The target is glutaredoxin: MKAVVYSRDNCQWCDRVRQLFKSVDIKYIEYKYGVDYTKQEFQQEFGCDATFPQIQIDNKHIGGCKDTLHYLKTKNLI

We start from this nanobody, with both chains numbered sequentially: QVQLQESGGGLVQAGGSLRLSCAASGTLAYFAGAGWYRQAPGKEREFVAAIRVLGSTYYADSVKGRFTISRDNAKNTVYLQMNSLKPEDTAVYYCAVALRGSRSREDYDYWGQGTQVTVSS

In silico complex, binder last:
């Protein structure tokens, strides 16, 4: 299982997702707003109202931090 | 340190299809941009396609509508789907990646060894 996190600086929910993945030993790759992608690219991919973070697991877009927590529960990983 | 492994090349008849893959391996690989280039014997290497981490794509005019670049960010892998192949597509295809950057022009940090694509008439 491999995750991708789309984050930004100064993001409390991004911190919580990092801690969640660390606690369950899930490897992840993180791409940061302003370094790796633009606002326009982020909104085009995730919607104009999308917030940070956005998480993908095994090529599937999961959503934000709450959606990721729910997903991991359904996989019996938490 | 990132290593690039290209695969999927080969011999195909005109009108056929191939899918190239480029997987980053080694230490945990991270790349913000990737592209494909090709070089036919006696010619300069030319741009084919590029993709940014969130899916913005660019194509050479000669391949638009026939080739599709895509990426799997969880596997750090880039693909080139090549349809409606022509003899003039015959070349060694090179994968390239950039570790960071959301710029309109990308300076690539790593290049693959290349994979041969041969399109027979």

Every structure and every effect on binding here is computed, not measured.

The first trial pairs L54Y with S102I. In the binder's CDR2, Leu54 nestles among target Tyr6, Tyr37, Glu41, Phe42, Glu45 and Phe46, while Ser102 in CDR3 grazes target Val35. Swap in both and the nanobody ends up a far weaker predicted binder, with no reliable placement. Tyrosine may be too bulky for that pocket, though either swap could be responsible.

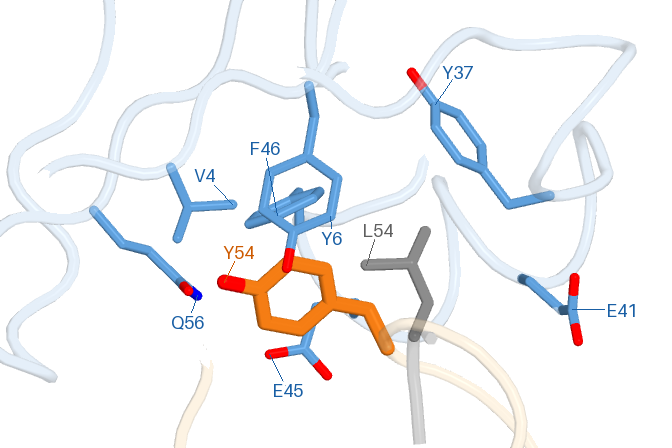
L54Y overlaid on the earlier pose near target Tyr6, Tyr37 and Phe46, with the old side chain gray, the new one orange and target residues blue. The close-ups each come from a single predicted structure, whose polar contacts are dashed; the text counts only contacts that most of the models share.

Next comes V53L, in CDR2, where the valine rests against target Tyr31, Asp36 and Tyr37. Owing to this swap, the modelled complex strengthens, and the variant becomes the current lead. Leucine keeps Tyr31 and Asp36 but leaves Tyr37. CDR1 shifts too: binder Tyr30 trades packing on target Glu30 for Lys2, Phe31 loses its backbone hydrogen bond to target Tyr31, and Ala32 leaves Asp36. The longer side chain may seat the loops better, though the contacts alone don't show why.

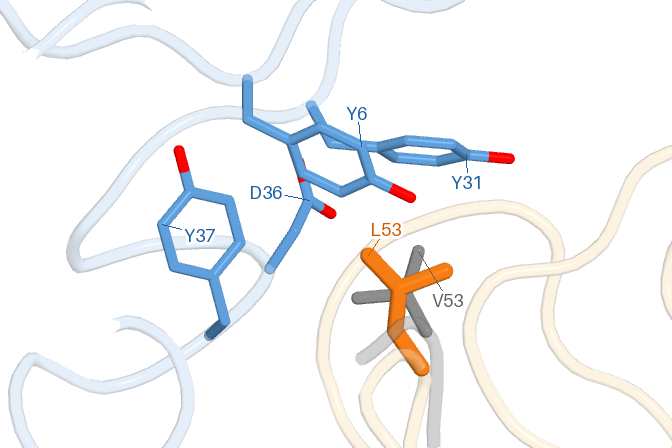
V53L with target Tyr6, Tyr31, Asp36 and Tyr37.

Now take F31I with S56R. Binder Phe31 only brushes target Tyr31, and Ser56, in CDR2, hydrogen-bonds to target Glu41. With these swaps, the predicted complex seems much more loosely bound. No dependable pose emerges, so we can't separate their effects.

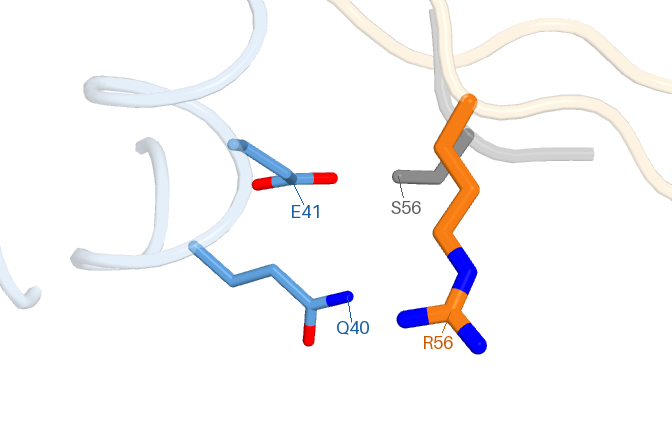
S56R with target Gln40 and Glu41.

The following trial combines S56R, again replacing that partner of Glu41, with R103G, at a CDR3 arginine lacking any steady target contact. The pair seems to leave predicted affinity intact, and we keep the current lead. Arg56 only skims Glu41, and Gly103 makes no lasting contact. So arginine can be accommodated at 56, but opposite charges nearby don't guarantee a salt bridge.

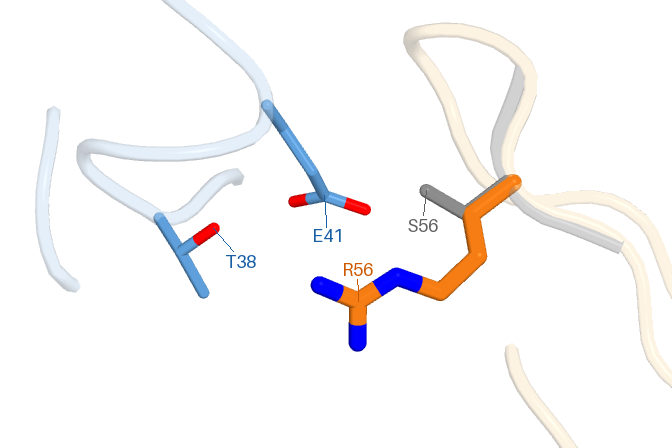
S56R with target Thr38 and Glu41.

We turn to L99E, at a CDR3 leucine that lightly touches target Tyr31. For this variant, predicted affinity falls relative to the current lead. Glutamate keeps the same faint contact, and binder Tyr30 gains packing on target Tyr31. Perhaps the surrounding loops, as they stand, accommodate the charge poorly.

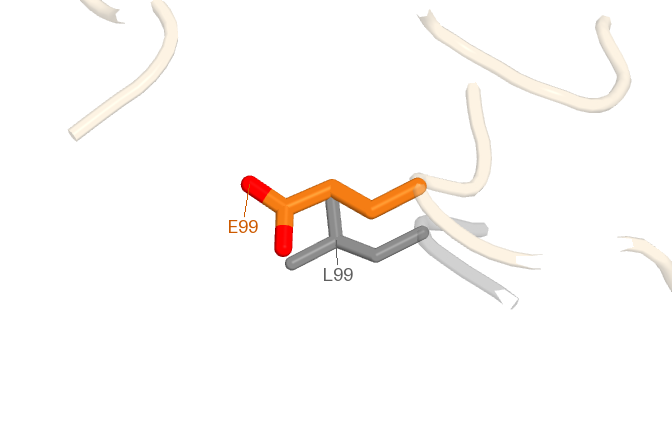
L99E, with no target residue close enough to draw.

Y58N changes a CDR2 tyrosine that has no consistent contact with the target. Predicted affinity after this swap is reduced. Asparagine doesn't engage the target either, although binder Tyr30 picks up target Val4. The loss may be indirect, if the aromatic ring helps support CDR2.

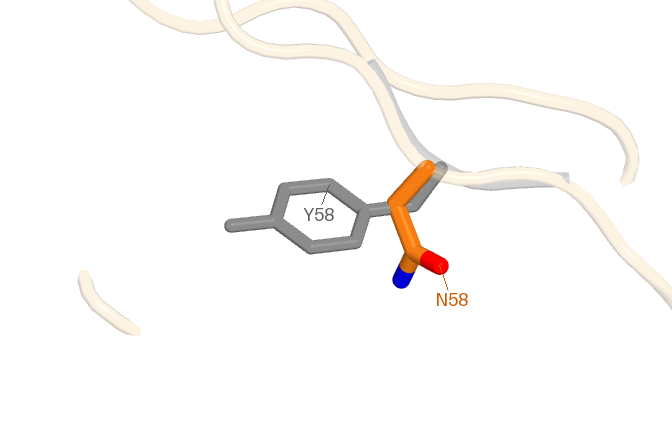
Y58N, with no target residue within drawing range.

Consider F31L together with L99F. Both original binder residues sit at the fringe of target Tyr31. Swap these in and we get a weaker predicted binder, whose position is uncertain. Both sites stay hydrophobic, so shape may be the issue, but we can't say at which.

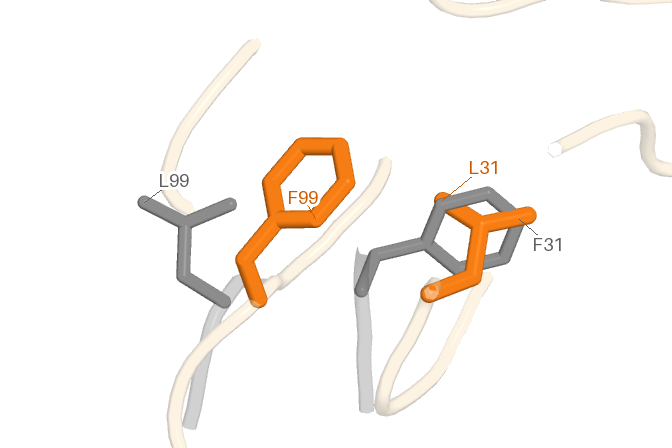
L99F and F31L overlaid on the earlier pose, with no target residue near enough to show.

Here is S56R alone, replacing the serine that hydrogen-bonds to target Glu41. The modelled complex holds about as well as before, and the current lead stays. Arginine brushes target Gln40 and Glu41, while binder Ala32 settles against target Tyr31. The serine's hydrogen bond looks dispensable, and this swap alone doesn't account for the earlier drop alongside F31I.

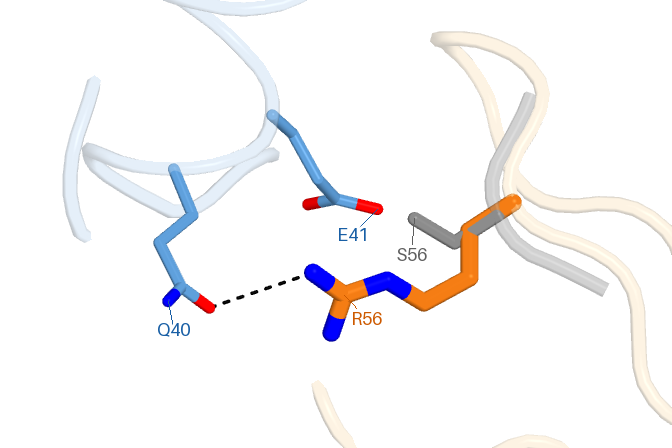
S56R beside target Gln40 and Glu41.

S104K puts a positive charge in CDR3, where the serine has no regular target partner. With it, the predicted complex seems about as tightly bound, so the swap isn't kept. Lysine finds no partner either, and presumably stays in solvent.

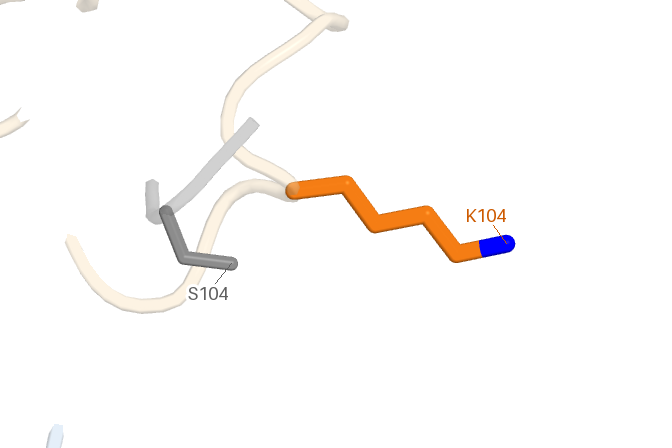
S104K, with the old binder overlaid on the new pose and no target residue close enough to draw.

Back in CDR2, L53S replaces the leucine lying against target Tyr31 and Asp36. This swap seems to diminish predicted affinity sharply, and the binder no longer docks convincingly. Serine is small and polar, so the likely cost is the hydrophobic cover that leucine gives the tyrosine ring.

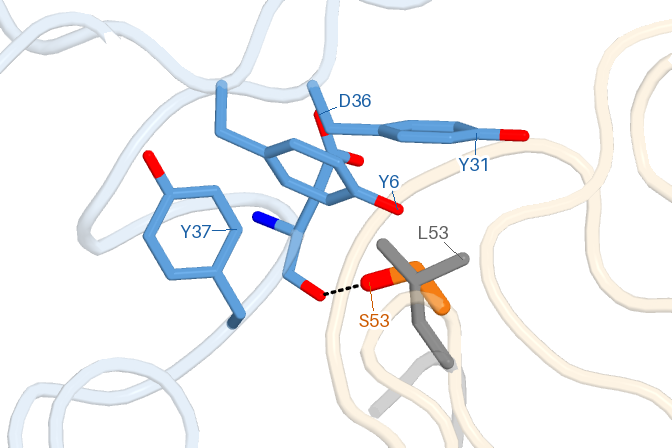
L53S with target Tyr6, Tyr31, Asp36 and Tyr37.

Then we have G33N with L99E. Gly33, in CDR1, has no steady target contact, and Leu99 just grazes target Tyr31. For this variant, predicted affinity rises, and both swaps enter the current lead. Asn33 stays off the target and Glu99 remains marginal, but binder Leu54 gains packing on target Phe46. Since L99E alone was unfavorable, adding Asn33 makes the difference, perhaps by adjusting how the loops sit together. Whether it would help without Glu99 is untested.

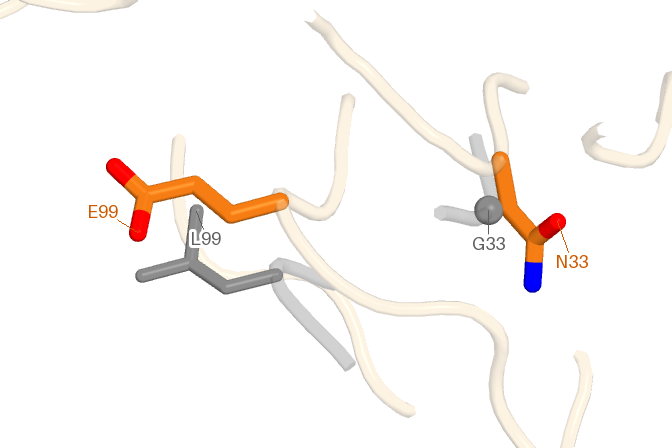
L99E and G33N, with no target residue in drawing range.

G101D alters a CDR3 glycine whose backbone hydrogen-bonds to target Asp36. Predicted affinity after the swap is greatly reduced, and no trustworthy pose remains. Aspartate probably brings negative charge too near Asp36, and it may also restrict a backbone shape that glycine allows.

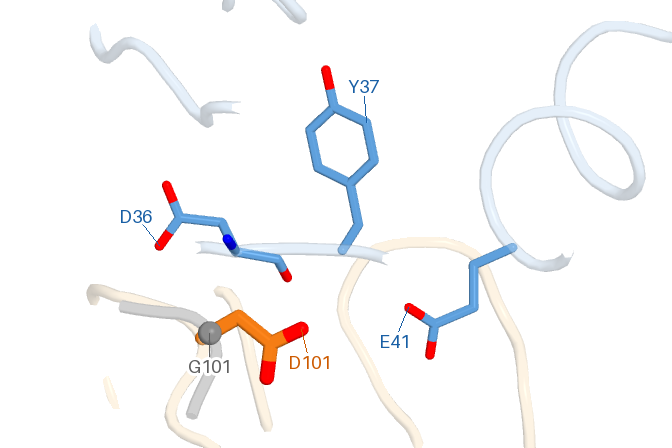
G101D with target Asp36, Tyr37 and Glu41.

Our next pair is A32G and R52D. Ala32, in CDR1, lightly contacts target Tyr31, while Arg52, in CDR2, lies along target Glu41 and forms a salt bridge with it. Swap in both and the predicted binder is far weaker, without a settled position. Turning attraction to Glu41 into repulsion is the natural suspect, but glycine could also loosen CDR1.

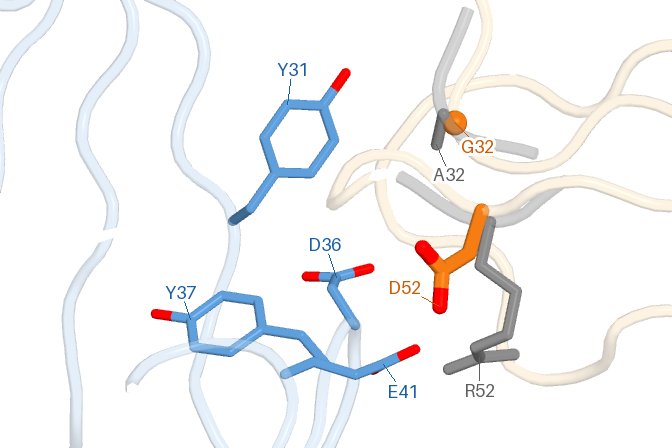
R52D and A32G overlaid on the earlier pose, with target Tyr31, Asp36, Tyr37 and Glu41.

Now F31I is combined with R103G. In the current lead, neither binder residue holds a steady target contact. Owing to the pair, the modelled complex strengthens, and we carry both forward. The new residues also stay clear, but the backbone of binder Ala29 gains a hydrogen bond to target Lys2, suggesting a repositioned CDR1. Neither swap earns the credit alone. F31I fared badly with S56R in an earlier lead, so its context seems to matter.

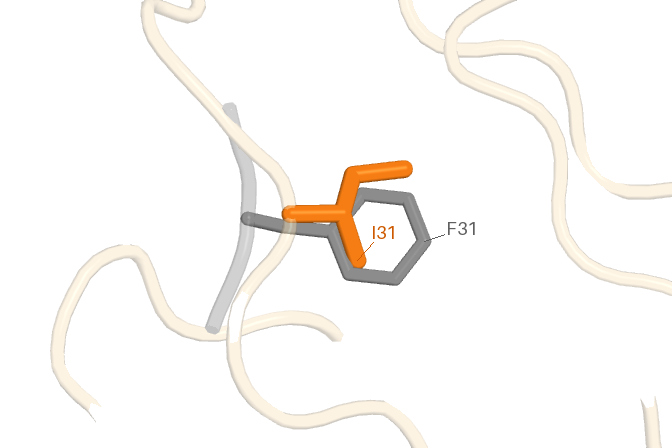
F31I, with no target residue near enough to draw.

We then try L53I with G103R, which restores that arginine. Binder Leu53 now contacts target Tyr6, Tyr31 and Asp36, and Gly103 has no stable partner. With these swaps, the predicted complex seems more loosely bound. Ile53 keeps the tyrosines but loses Asp36, and binder Ser56 loses its hydrogen bond to Glu41. Arg103 does reach target Gly34, packing there and hydrogen-bonding to its backbone, so new contacts need not mean a gain. Isoleucine's branching near the backbone may fit less well, though the arginine could share the blame.

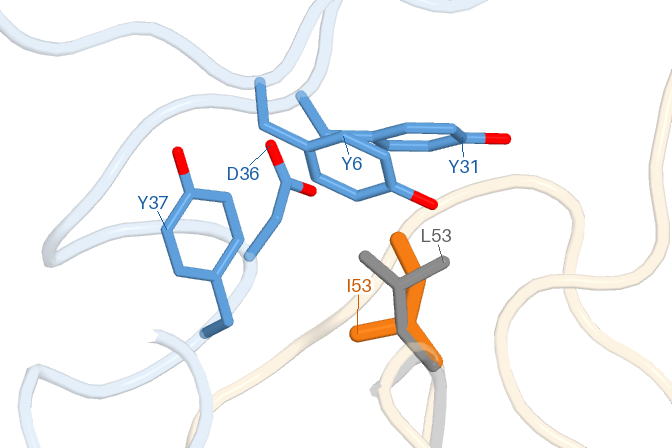
L53I with target Tyr6, Tyr31, Asp36 and Tyr37.

A32V and S102Y both enlarge small binder residues. Ala32 sits against target Tyr31, and Ser102 skims target Val35 and Asp36. Together they seem to diminish predicted affinity severely, leaving the binding geometry unresolved. Crowding at either site is plausible.

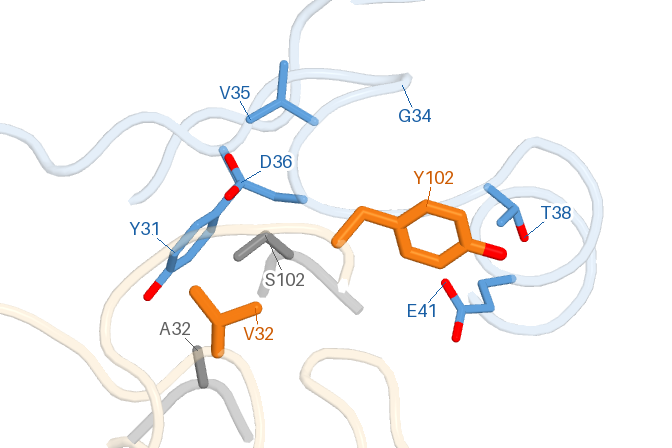
S102Y and A32V with target Tyr31, Val35, Asp36 and neighbors.

Take L53V with R100S. Binder Leu53 covers target Tyr6, Tyr31 and Asp36. Arg100, in CDR3, hydrogen-bonds to the backbone of target Glu30, leans on Tyr31 and forms a salt bridge with Asp36. For this variant, predicted affinity falls steeply, and no credible pose is found. The starting design docked with Val53, which points toward the lost arginine, since serine has neither its reach nor its charge. Still, that swap isn't tested alone.

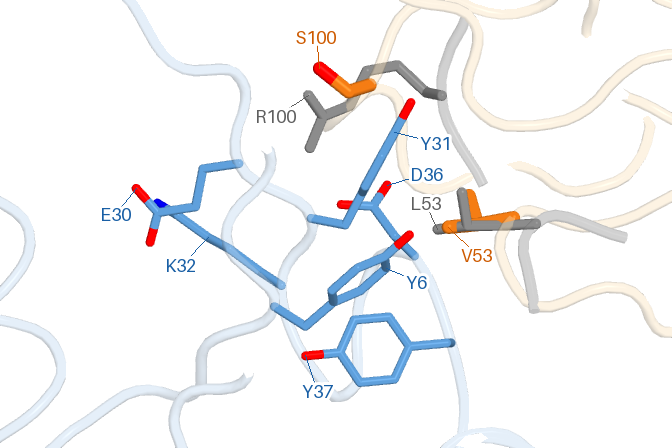
L53V and R100S with target Tyr6, Glu30, Tyr31 and Asp36.

The best design overall carries F31I, G33N, V53L, L99E and R103G. It is predicted to bind far better than the start, with moderate confidence in the modelled interface.

Here is its sequence: QVQLQESGGGLVQAGGSLRLSCAASGTLAYIANAGWYRQAPGKEREFVAAIRLLGSTYYADSVKGRFTISRDNAKNTVYLQMNSLKPEDTAVYYCAVAERGSGSREDYDYWGQGTQVTVSS

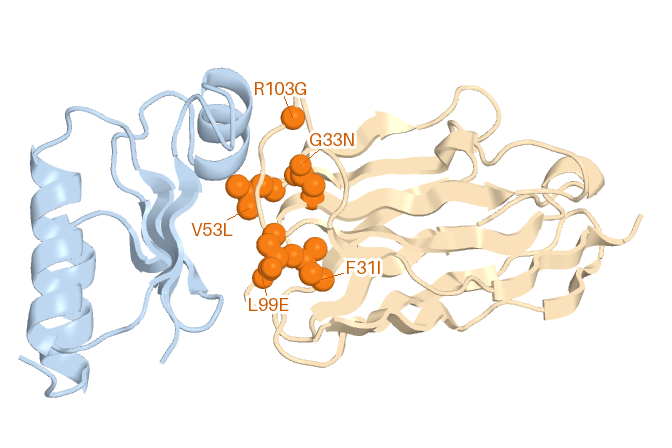
The final complex, with the target pale blue, the binder pale orange and side chains that differ from the start as orange spheres.

So what does this glutaredoxin want? The predictions favor a hydrophobic center flanked by positive charges. Binder Leu53 covers target Tyr6, Tyr31 and Asp36, and does better than valine or serine. Leu54 fills the neighboring site formed by target Tyr6, Tyr37, Glu41, Glu45 and Phe46. On either side, binder Arg52 pairs with target Glu41, and Arg100 with Asp36.

Around that center, the modelled binder lays aromatic Tyr30 on target Val4, Ile29 and Tyr31, with a hydrogen bond to Gln56, and fits small Ala32 against Tyr31. The backbones of binder Ala29, Glu99 and Gly101 bond to target Lys2, Tyr31 and Asp36, respectively.

The predictions favor keeping Gly101 and Tyr58, and avoiding acidic side chains facing Asp36 or Glu41. Less certainly, because those swaps came in pairs, they disfavor extra bulk at binder positions 32, 54 and 102. Added positive charge at 56 or 104 brings no clear predicted gain. And residues with little direct contact are best judged in combination, as Glu99 is favored here only alongside Asn33.